# Mutating a minibinder against a Helicobacter pullorum repeat protein

The target is a tetratricopeptide repeat protein from Helicobacter pullorum, and the sequence used here may represent one domain of it.

Target sequence: MNNAWGCAILGRAPTTKDEEANNFFEKAYNLASNLDTNDAWNYAALGFLYEFGKVVERDNDKSYRFFLKACSLDNAMGCYMAGKSFISYFDPSDDDYKKASIFFQTACDLGNAEGCERLGS

Starting 65-residue minibinder: VEELVEYIISQAQEQEGKLDSESYSIIRELAFIVLDAALDDPTDIPEAIERAFRLLRRFFRVFRR

Co-folded model of the target and the binder:
């Protein structure tokens, strides 16, 4: 697989062994870093890696900003992940849920099924 | 950045209709968030602003539904 997002997802697969997972995460980072940073899927992959601290030190702020960049390039997954960041912590505020729902609706409009599902909850 | 946010929202309201005060506050906060991310180490500043504006128009339409 020569796709940064796909490699990141394979590294997360529950059947992937730890050493194999690290290899997938490293490949995802190298692919995303060696390509034009304006590619939406590269931004989404970087957001994922910073969220879980794979290859790089965990940095939720960078993760969120990368997902926003992907979302601005009409990447539905980026929009969904950015929306999740508003409510991923303990006891989100009403304003956090309102902001998340805007991102989820945008993701849904762009074709992300998870975004559509979050609007129903 | 603040002046750009106000300009973008004013343009969107002209096209899509005015928001109530609560919706305006939320959209304004989102506009700062989106523009700050777009201007974080951009390769092409005009392109980054255009992408941010397009996303903000999508958000505005969500409120209008």
């Amino acid at each position: 697989m020569n796709n940064a997002w796909g490699c990141a997802i394979l590294g997360r697969a529950p059947t992937t062994k730890d050493e194999e997972a690290n290899n997938f995460f490293e490949k995802a980072y190298n692919l995303a870093s060696n390509l034009d940073t304006n590619d939406a899927w590269n931004y989404a992959a970087l957001g994922f890696l910073y969220e879980f601290g794979k290859v790089v030190e965990r940095d939720n702020d960078k993760s969120y900003r990368f997902f926003l960049k992907a979302c601005s390039l009409d990447n539905a997954m980026g929009c969904y992940m950015a929306g999740k960041s508003f409510i991923s912590y303990f006891d989100p505020s009403d304003d956090d849920y309102k902001k998340a729902s805007i991102f989820f609706q945008t993701a849904c409009d762009l074709g992300n099924a998870e975004g559509c599902e979050r609007l129903g909850s | 950045v603040e002046e750009l946010v106000e300009y973008i929202i004013s343009q969107a309201q002209e096209q899509e209709g005015k928001l109530d005060s609560e919706s305006y506050s939320i959209i304004r906060e989102l506009a700062f968030i989106v523009l700050d991310a777009a201007l974080d180490d951009p390769t092409d500043i005009p392109e980054a602003i255009e992408r941010a504006f397009r996303l903000l128009r999508r958000f505005f339409r969500v409120f209008r539904r």

The site is a mostly helical face of the target. Tyr64, Leu68, Phe86, Ile102 and Phe103 provide hydrophobic surface, Arg65, Lys69, Lys98 and Lys99 carry positive charge, and Asp74 and Asp109 carry negative charge. The binder meets this face mainly with its second and third helices.

All structures and binding changes described here are computed predictions, not measurements. Each design is built from the current lead, initially the starting sequence, and compared with it.

## Design 1: S23D and F59H

With S23D and F59H, the binder ranks far worse, and neither mutation is kept. In helix 3, Phe59 lies against the target's Ile102, Phe103 and Thr106, while Ser23 in helix 2 has no stable contact. The variant cannot be placed reliably on the target, so the two effects cannot be separated.

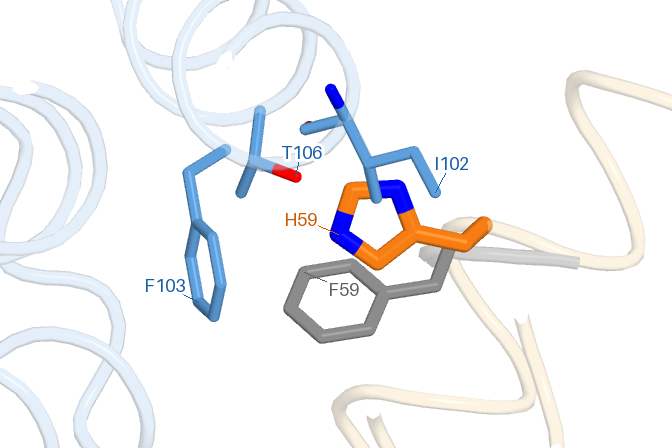
F59H near the target's Ile102, Phe103 and Thr106, with the old side chain in gray, the new one in orange and target residues in blue. Each close-up shows one of several predicted models, with close polar atoms joined by dashes; the description keeps to bonds found in a majority of the models.

## Design 2: I33D and A38L

The combination of I33D and A38L is a better predicted binder and becomes the current lead. Both positions are in helix 2. Ile33 rests on the target's Tyr64 and Phe86, whereas Asp33 leaves Phe86 and adds a hydrogen bond to Tyr64, whose hydroxyl suits a carboxylate partner. Leu38 reaches the target's Lys69 and Ser72, where alanine makes no lasting contact.

Elsewhere, the binder's Leu30 gains Phe103, its Asp40 loses a backbone hydrogen bond with Lys69, and its Phe59 loses Thr106. Either the new hydrogen bond or the added packing could account for the gain.

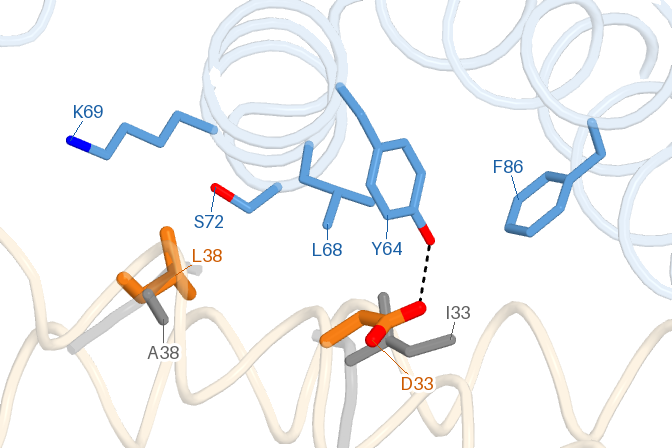
I33D and A38L with the target's Tyr64, Leu68, Lys69, Ser72 and Phe86.

## Design 3: I26D and F59Y

I26D together with F59Y is strongly disfavored by the calculation and is dropped. Ile26 in helix 2 lies along the target's Lys98, and Phe59 covers its Ile102 and Phe103. Both mutations add polarity at packing positions, which may be costly, but no dependable pose emerges to show it.

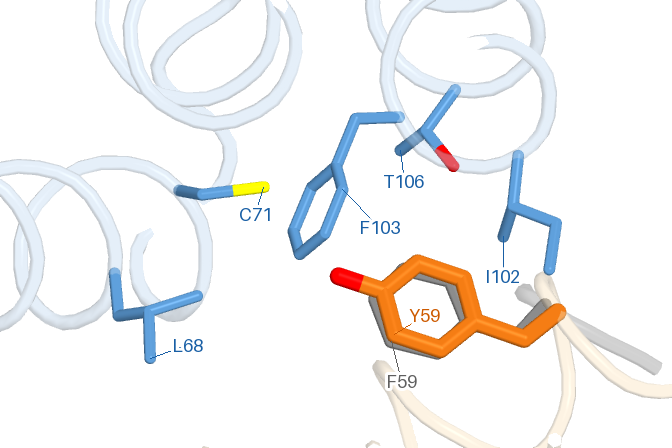
F59Y among the target's Leu68, Cys71, Ile102, Phe103 and Thr106.

## Design 4: E6D, E29S and D44P

E6D, E29S and D44P leave the ranking essentially unchanged and are not adopted. Binder positions 6, in helix 1, and 44, in a loop, stay clear of the target. Glu29 in helix 2 forms a salt bridge with the target's Lys99 but also sits near the like-charged Asp95. Ser29 hydrogen-bonds to Lys99 instead, so losing an attraction may be offset by losing a repulsion. New contacts from the binder's Leu30 and Asp41 bring no evident net benefit.

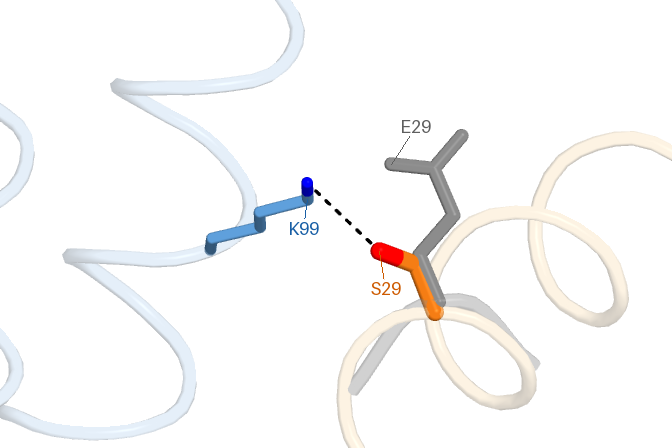
E29S beside the target's Lys99.

## Design 5: I26D and E47S

Pairing I26D with E47S gives a much poorer predicted binder, and the current lead stands. Glu47 in helix 3 only grazes the target's Asn38, and the variant has no trustworthy pose. Since designs 3 and 5 share I26D, it is the likelier cause, although it is never tested alone. The hydrocarbon stem of the target's Lys98 may need a nonpolar neighbor more than its tip needs another acid.

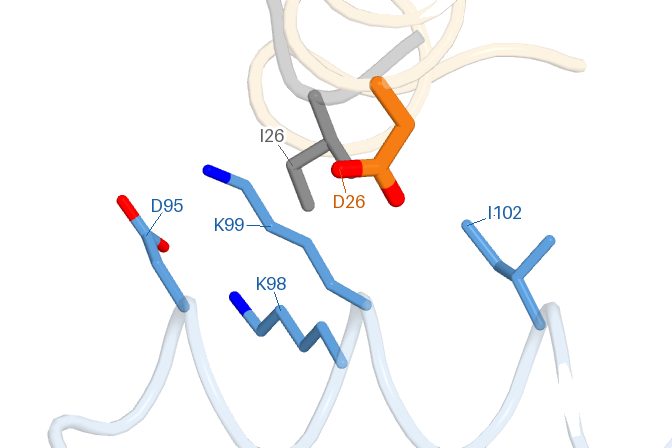
I26D laid onto the earlier design's pose, near the target's Asp95, Lys98, Lys99 and Ile102.

## Design 6: D36S, R58N and F59Y

The modelled interaction gets weaker with D36S, R58N and F59Y, so the set is discarded. In helix 3, Arg58 forms a salt bridge with the target's Asp74 and contacts Thr106 and Leu110. The shorter, neutral Asn58 keeps none of this, a plausible source of the decline. Tyr59 retains the packing on Ile102 and Phe103, and Ser36 in helix 2 gains hydrogen bonds to the target's Arg65.

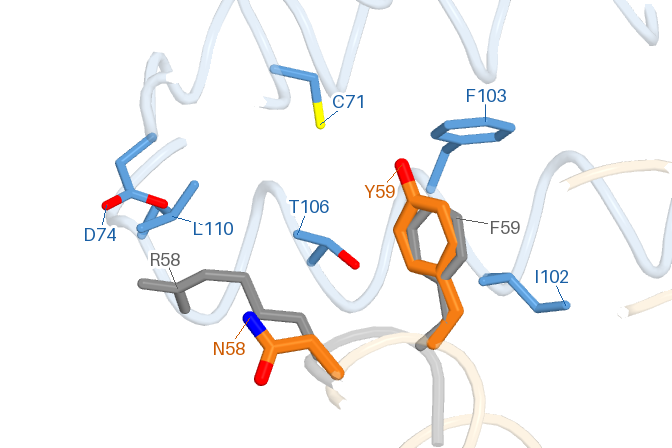
F59Y and R58N with the target's Cys71, Asp74, Ile102, Phe103, Thr106 and Leu110.

## Design 7: D36S and D40E

A design carrying D36S and D40E ranks about level with the current lead and does not replace it. Both original aspartates only brush the target's Arg65. The longer Glu40, at the end of helix 2, forms salt bridges with the target's Arg65 and Lys69, while Ser36 makes no stable contact here. Extra ion pairs evidently do not guarantee a predicted gain.

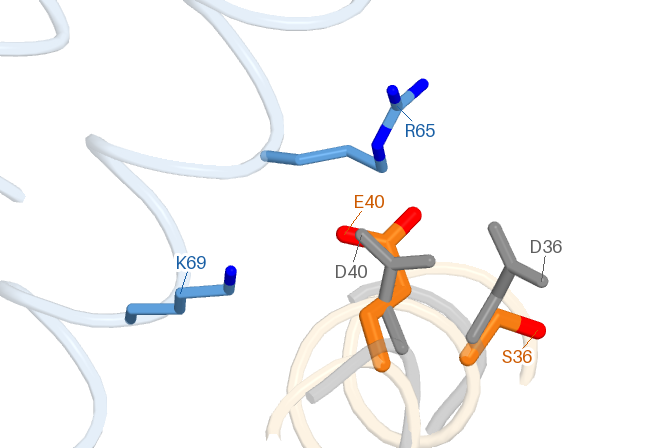
D40E and D36S facing the target's Arg65 and Lys69.

## Design 8: E29K, R54E and L55A

E29K, R54E and L55A are together expected to hurt badly and are not retained. The first puts a positive charge where the binder pairs with the target's Lys99. The second puts an acid near the target's Asp74, and the third shortens the helix 3 leucine that covers Cys71 and Ser72. Any could contribute, and the predicted pose is too uncertain to tell.

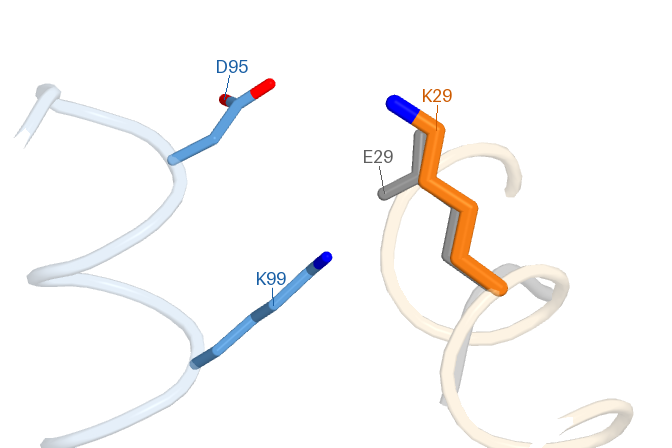
E29K near the target's Asp95 and Lys99.

## Design 9: E47D and L55V

E47D with L55V makes little difference to predicted binding, and the current lead is unchanged. Asp47 gives up a marginal contact with the target's Asn38, and Val55 keeps Ser72 but loses Cys71. The binder's Asp41 and Arg51 gain hydrogen bonds to the target's Tyr43 and Ser72, respectively. A somewhat smaller hydrophobic residue appears tolerable at position 55.

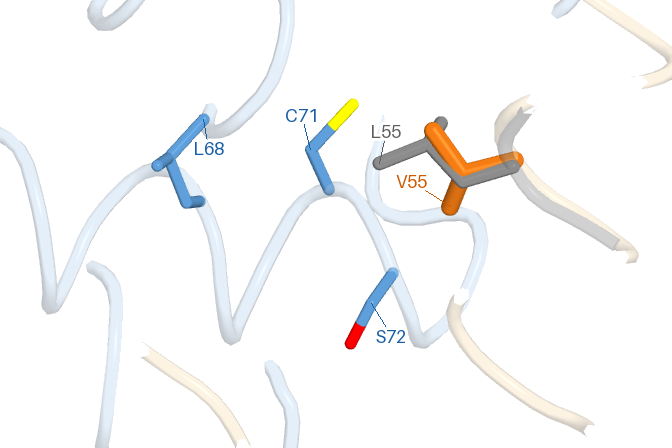
L55V with the target's Leu68, Cys71 and Ser72.

## Design 10: I27L, A37W and V62T

The calculation heavily disfavors I27L, A37W and V62T, which are set aside without a reliable pose. Ile27 only skims the target's Ile102, and Val62 in helix 3 contacts Ile102 and Gln105. Ala37 in helix 2 sits against the target's Arg65 and Leu68, where tryptophan may simply not fit, though that mutation is not isolated.

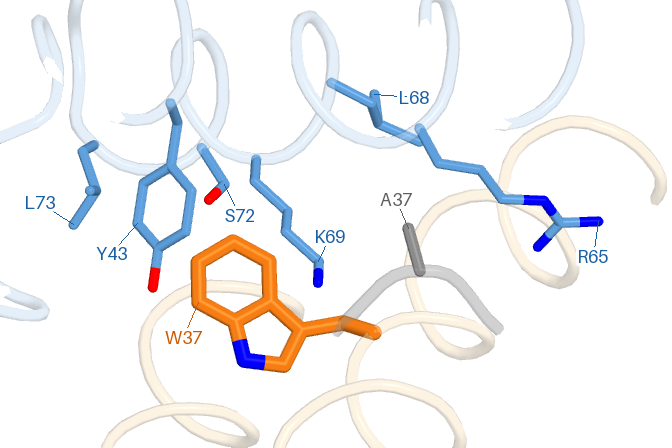
A37W among the target's Tyr43, Arg65, Leu68, Lys69, Ser72 and Leu73.

## Design 11: E29S and V62A

With E29S and V62A, the modelled interaction is about as strong as before, and neither is carried forward. Ser29 again trades the salt bridge with the target's Lys99 for a hydrogen bond. Ala62 still touches Ile102 and Gln105, suggesting that a methyl group suffices there.

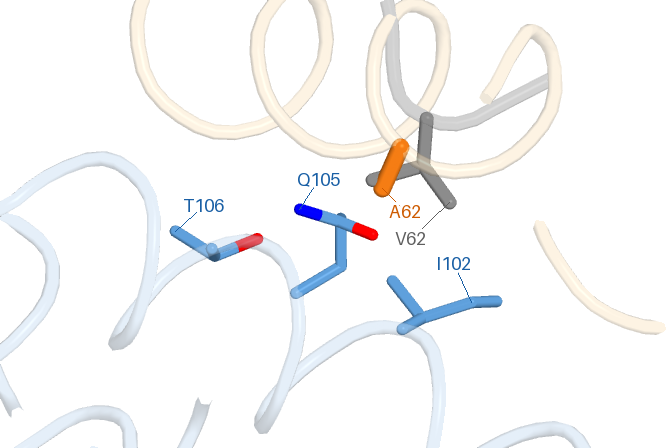
V62A beside the target's Ile102, Gln105 and Thr106.

## Design 12: F32Y, D36S and F63I

The set F32Y, D36S and F63I ranks better and is adopted as the current lead. Ser36 forms hydrogen bonds with the target's Arg65, one involving backbone, in place of the aspartate's glancing contact. Ile63 in helix 3 preserves the packing on the target's Ile102, and position 32 stays out of the interface.

The binder's Leu30 and Val34 gain Phe86 and Leu68, respectively, while its Arg58 loses Thr106. Helix 2 may be seated more closely, but D36S also occurs in designs 6 and 7 without a net gain and cannot take sole credit.

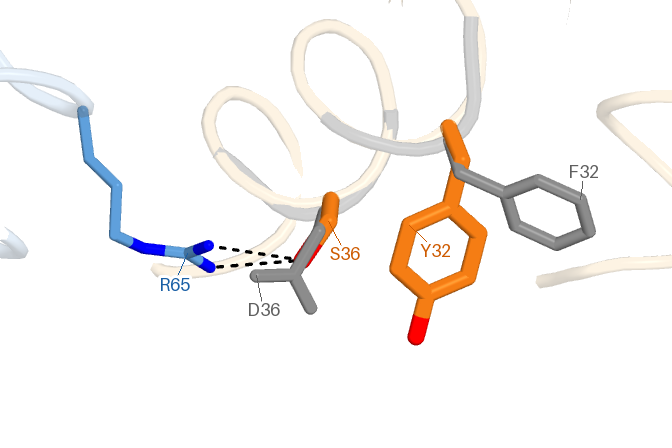
D36S and F32Y, shown with the target's Arg65.

## Design 13: S36W, A37D and D41W

S36W, A37D and D41W produce a far poorer predicted binder and are rejected. Trp36 loses the hydrogen bonds to the target's Arg65. Asp37 forms a salt bridge with that arginine but leaves Leu68, and Trp41 in the loop replaces a salt bridge to Lys69 with packing. The binder's Leu38 also loses both its contacts, and its Leu30 loses Phe86. Gains along helix 3 apparently cannot compensate for this disruption of helix 2.

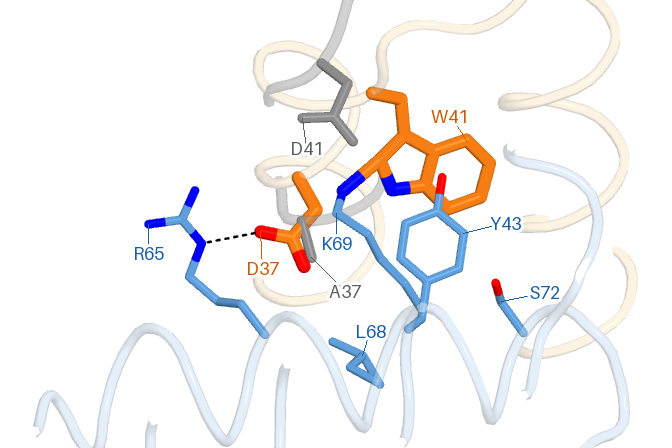
A37D and D41W with the target's Tyr43, Arg65, Leu68, Lys69 and Ser72.

## Design 14: E29I, R54E and R58Y

Combining E29I, R54E and R58Y weakens the modelled interaction, so the current lead remains. Ile29 touches the target's Lys99 without a salt bridge, and Glu54 has no stable partner. Tyr58 contacts the target's Thr106 and hydrogen-bonds to Asp109, but gives up Asp74 and Leu110. The binder's Asp41 also loses its salt bridge to Lys69. As in design 6, the decline accompanies removal of Arg58, suggesting that its pairing with Asp74 matters.

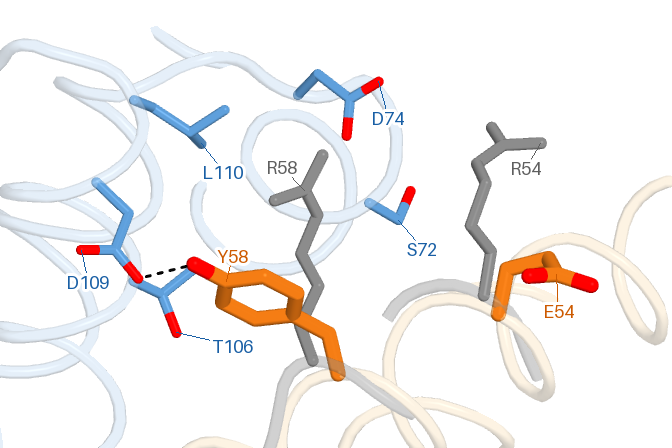
R58Y and R54E with the target's Ser72, Asp74, Thr106, Asp109 and Leu110.

## Design 15: E29D, L30W and V62M

The variant with E29D, L30W and V62M ranks much worse and is not kept. Leu30 in helix 2 nestles among the target's Phe86, Lys99, Ile102 and Phe103, so tryptophan could overfill this space. A shorter acid facing Lys99 or a longer residue against Ile102 could also contribute, and there is no credible pose to distinguish them.

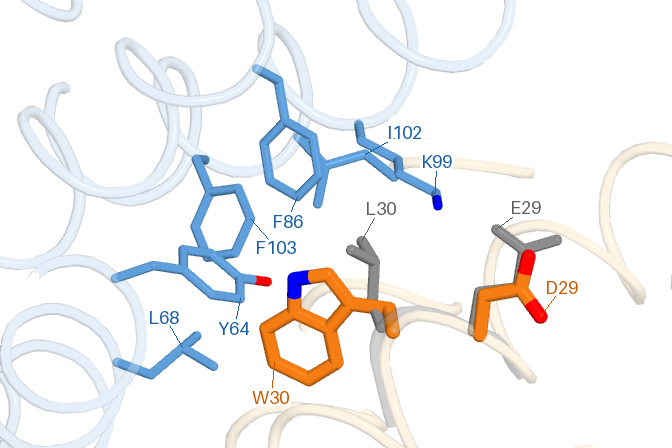
L30W and E29D among the target's Tyr64, Leu68, Phe86, Lys99, Ile102 and Phe103.

## Design 16: L38V, E47A and L55F

L38V, E47A and L55F are expected to hurt binding and go no further. Phe55 extends the leucine's contacts to the target's Cys79 and Thr106. However, Val38 loses Lys69 and only just reaches Ser72, and the binder's Val34 comes off Leu68. Ala47 sheds only a marginal contact. The loss of helix 2 packing may outweigh the added bulk in helix 3.

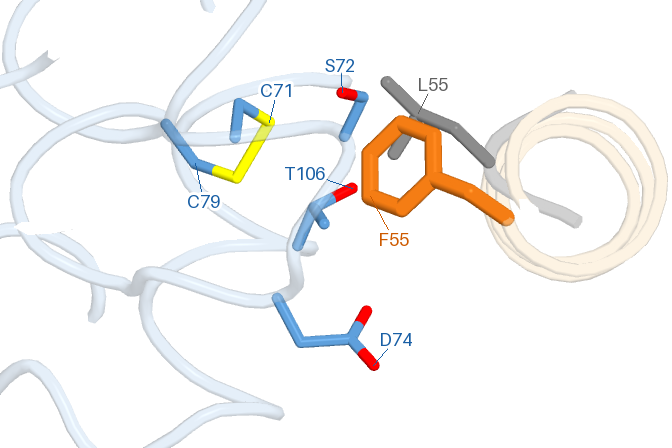
L55F with the target's Cys71, Ser72, Asp74, Cys79 and Thr106.

## Design 17: R57K, F59H and V62A

R57K, F59H and V62A are favored by the calculation and form the new current lead. All three lie in helix 3, though position 57 does not contact the target. His59 keeps the target's Ile102 and Phe103 and adds Thr106, which the binder's Arg58 also regains. Ala62 retains Ile102 and Gln105.

Smaller side chains may let the helix settle toward Thr106, but no single mutation can be credited. F59H also appears in design 1, so the drop there may reflect S23D or the different background.

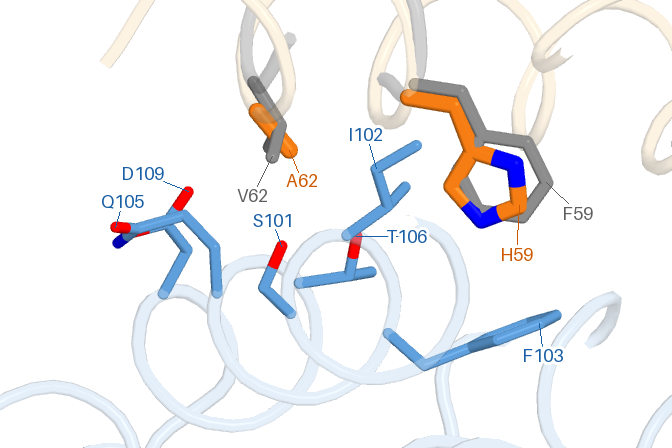
V62A and F59H with the target's Ser101, Ile102, Phe103, Gln105, Thr106 and Asp109.

## Design 18: D33E and L38K

Introducing D33E and L38K makes the modelled interaction far weaker, and both are discarded. Glutamate lengthens the side chain that hydrogen-bonds to the target's Tyr64, and lysine places a positive charge beside its Lys69. Altered geometry and repulsion are both plausible causes, but the variant's placement is too uncertain to confirm either.

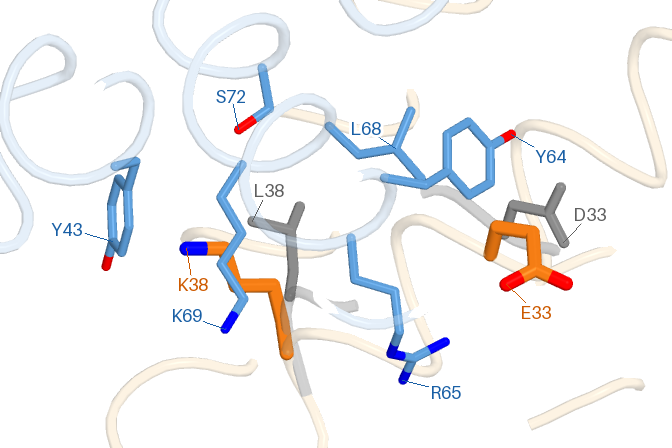
D33E and L38K laid onto the earlier design's pose, near the target's Tyr43, Tyr64, Arg65, Leu68, Lys69 and Ser72.

## The resulting binder

Design 17 is the best overall. It carries F32Y, I33D, D36S, A38L, R57K, F59H, V62A and F63I, ranks far better than the starting design, and has a confidently predicted interface.

Final sequence: VEELVEYIISQAQEQEGKLDSESYSIIRELAYDVLSALLDDPTDIPEAIERAFRLLKRHFRAIRR

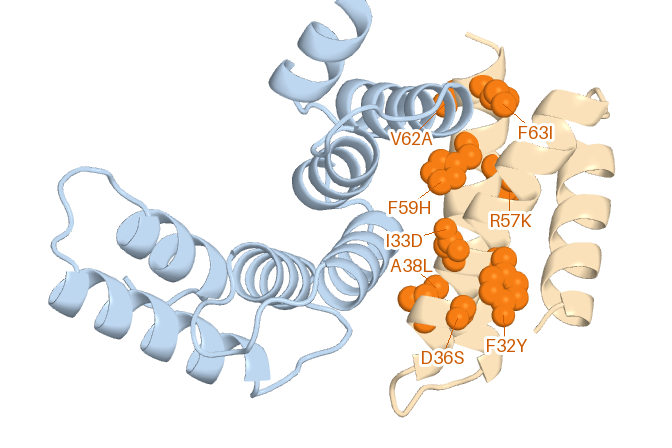
The whole final complex, with the target in pale blue, the binder in pale orange and side chains that differ from the start as orange spheres.

## What the predictions favor against this target

Along the binder's helix 2, the predictions favor medium-sized hydrophobic residues: Ile26 against the target's Lys98, Leu30 among Phe86, Ile102 and Phe103, Val34 on Leu68, and Leu38 across Lys69 and Ser72. Between them, the best design uses short side chains, with Asp33 bonding to the target's Tyr64, and Ser36 and Ala37 meeting its Arg65. Binder acids at 22, 29, 40 and 41 pair with the target's basic residues, although serine appears to serve equally well at 29.

Along helix 3, the calculation favors Arg58 opposite the target's Asp74, and leucine or valine at 55 against Ser72. The binder's His59, Ala62 and Ile63 cover the target's Ile102, and its terminal Arg65 pairs with Asp109.

Because mutations are always tested in groups, the cautions are inferences. The predictions argue against aspartate at binder position 26, tryptophan at 30, 36 or 37, and replacing Leu38 or Arg58. Added bulk or salt bridges appear to offer little unless the existing packing is preserved.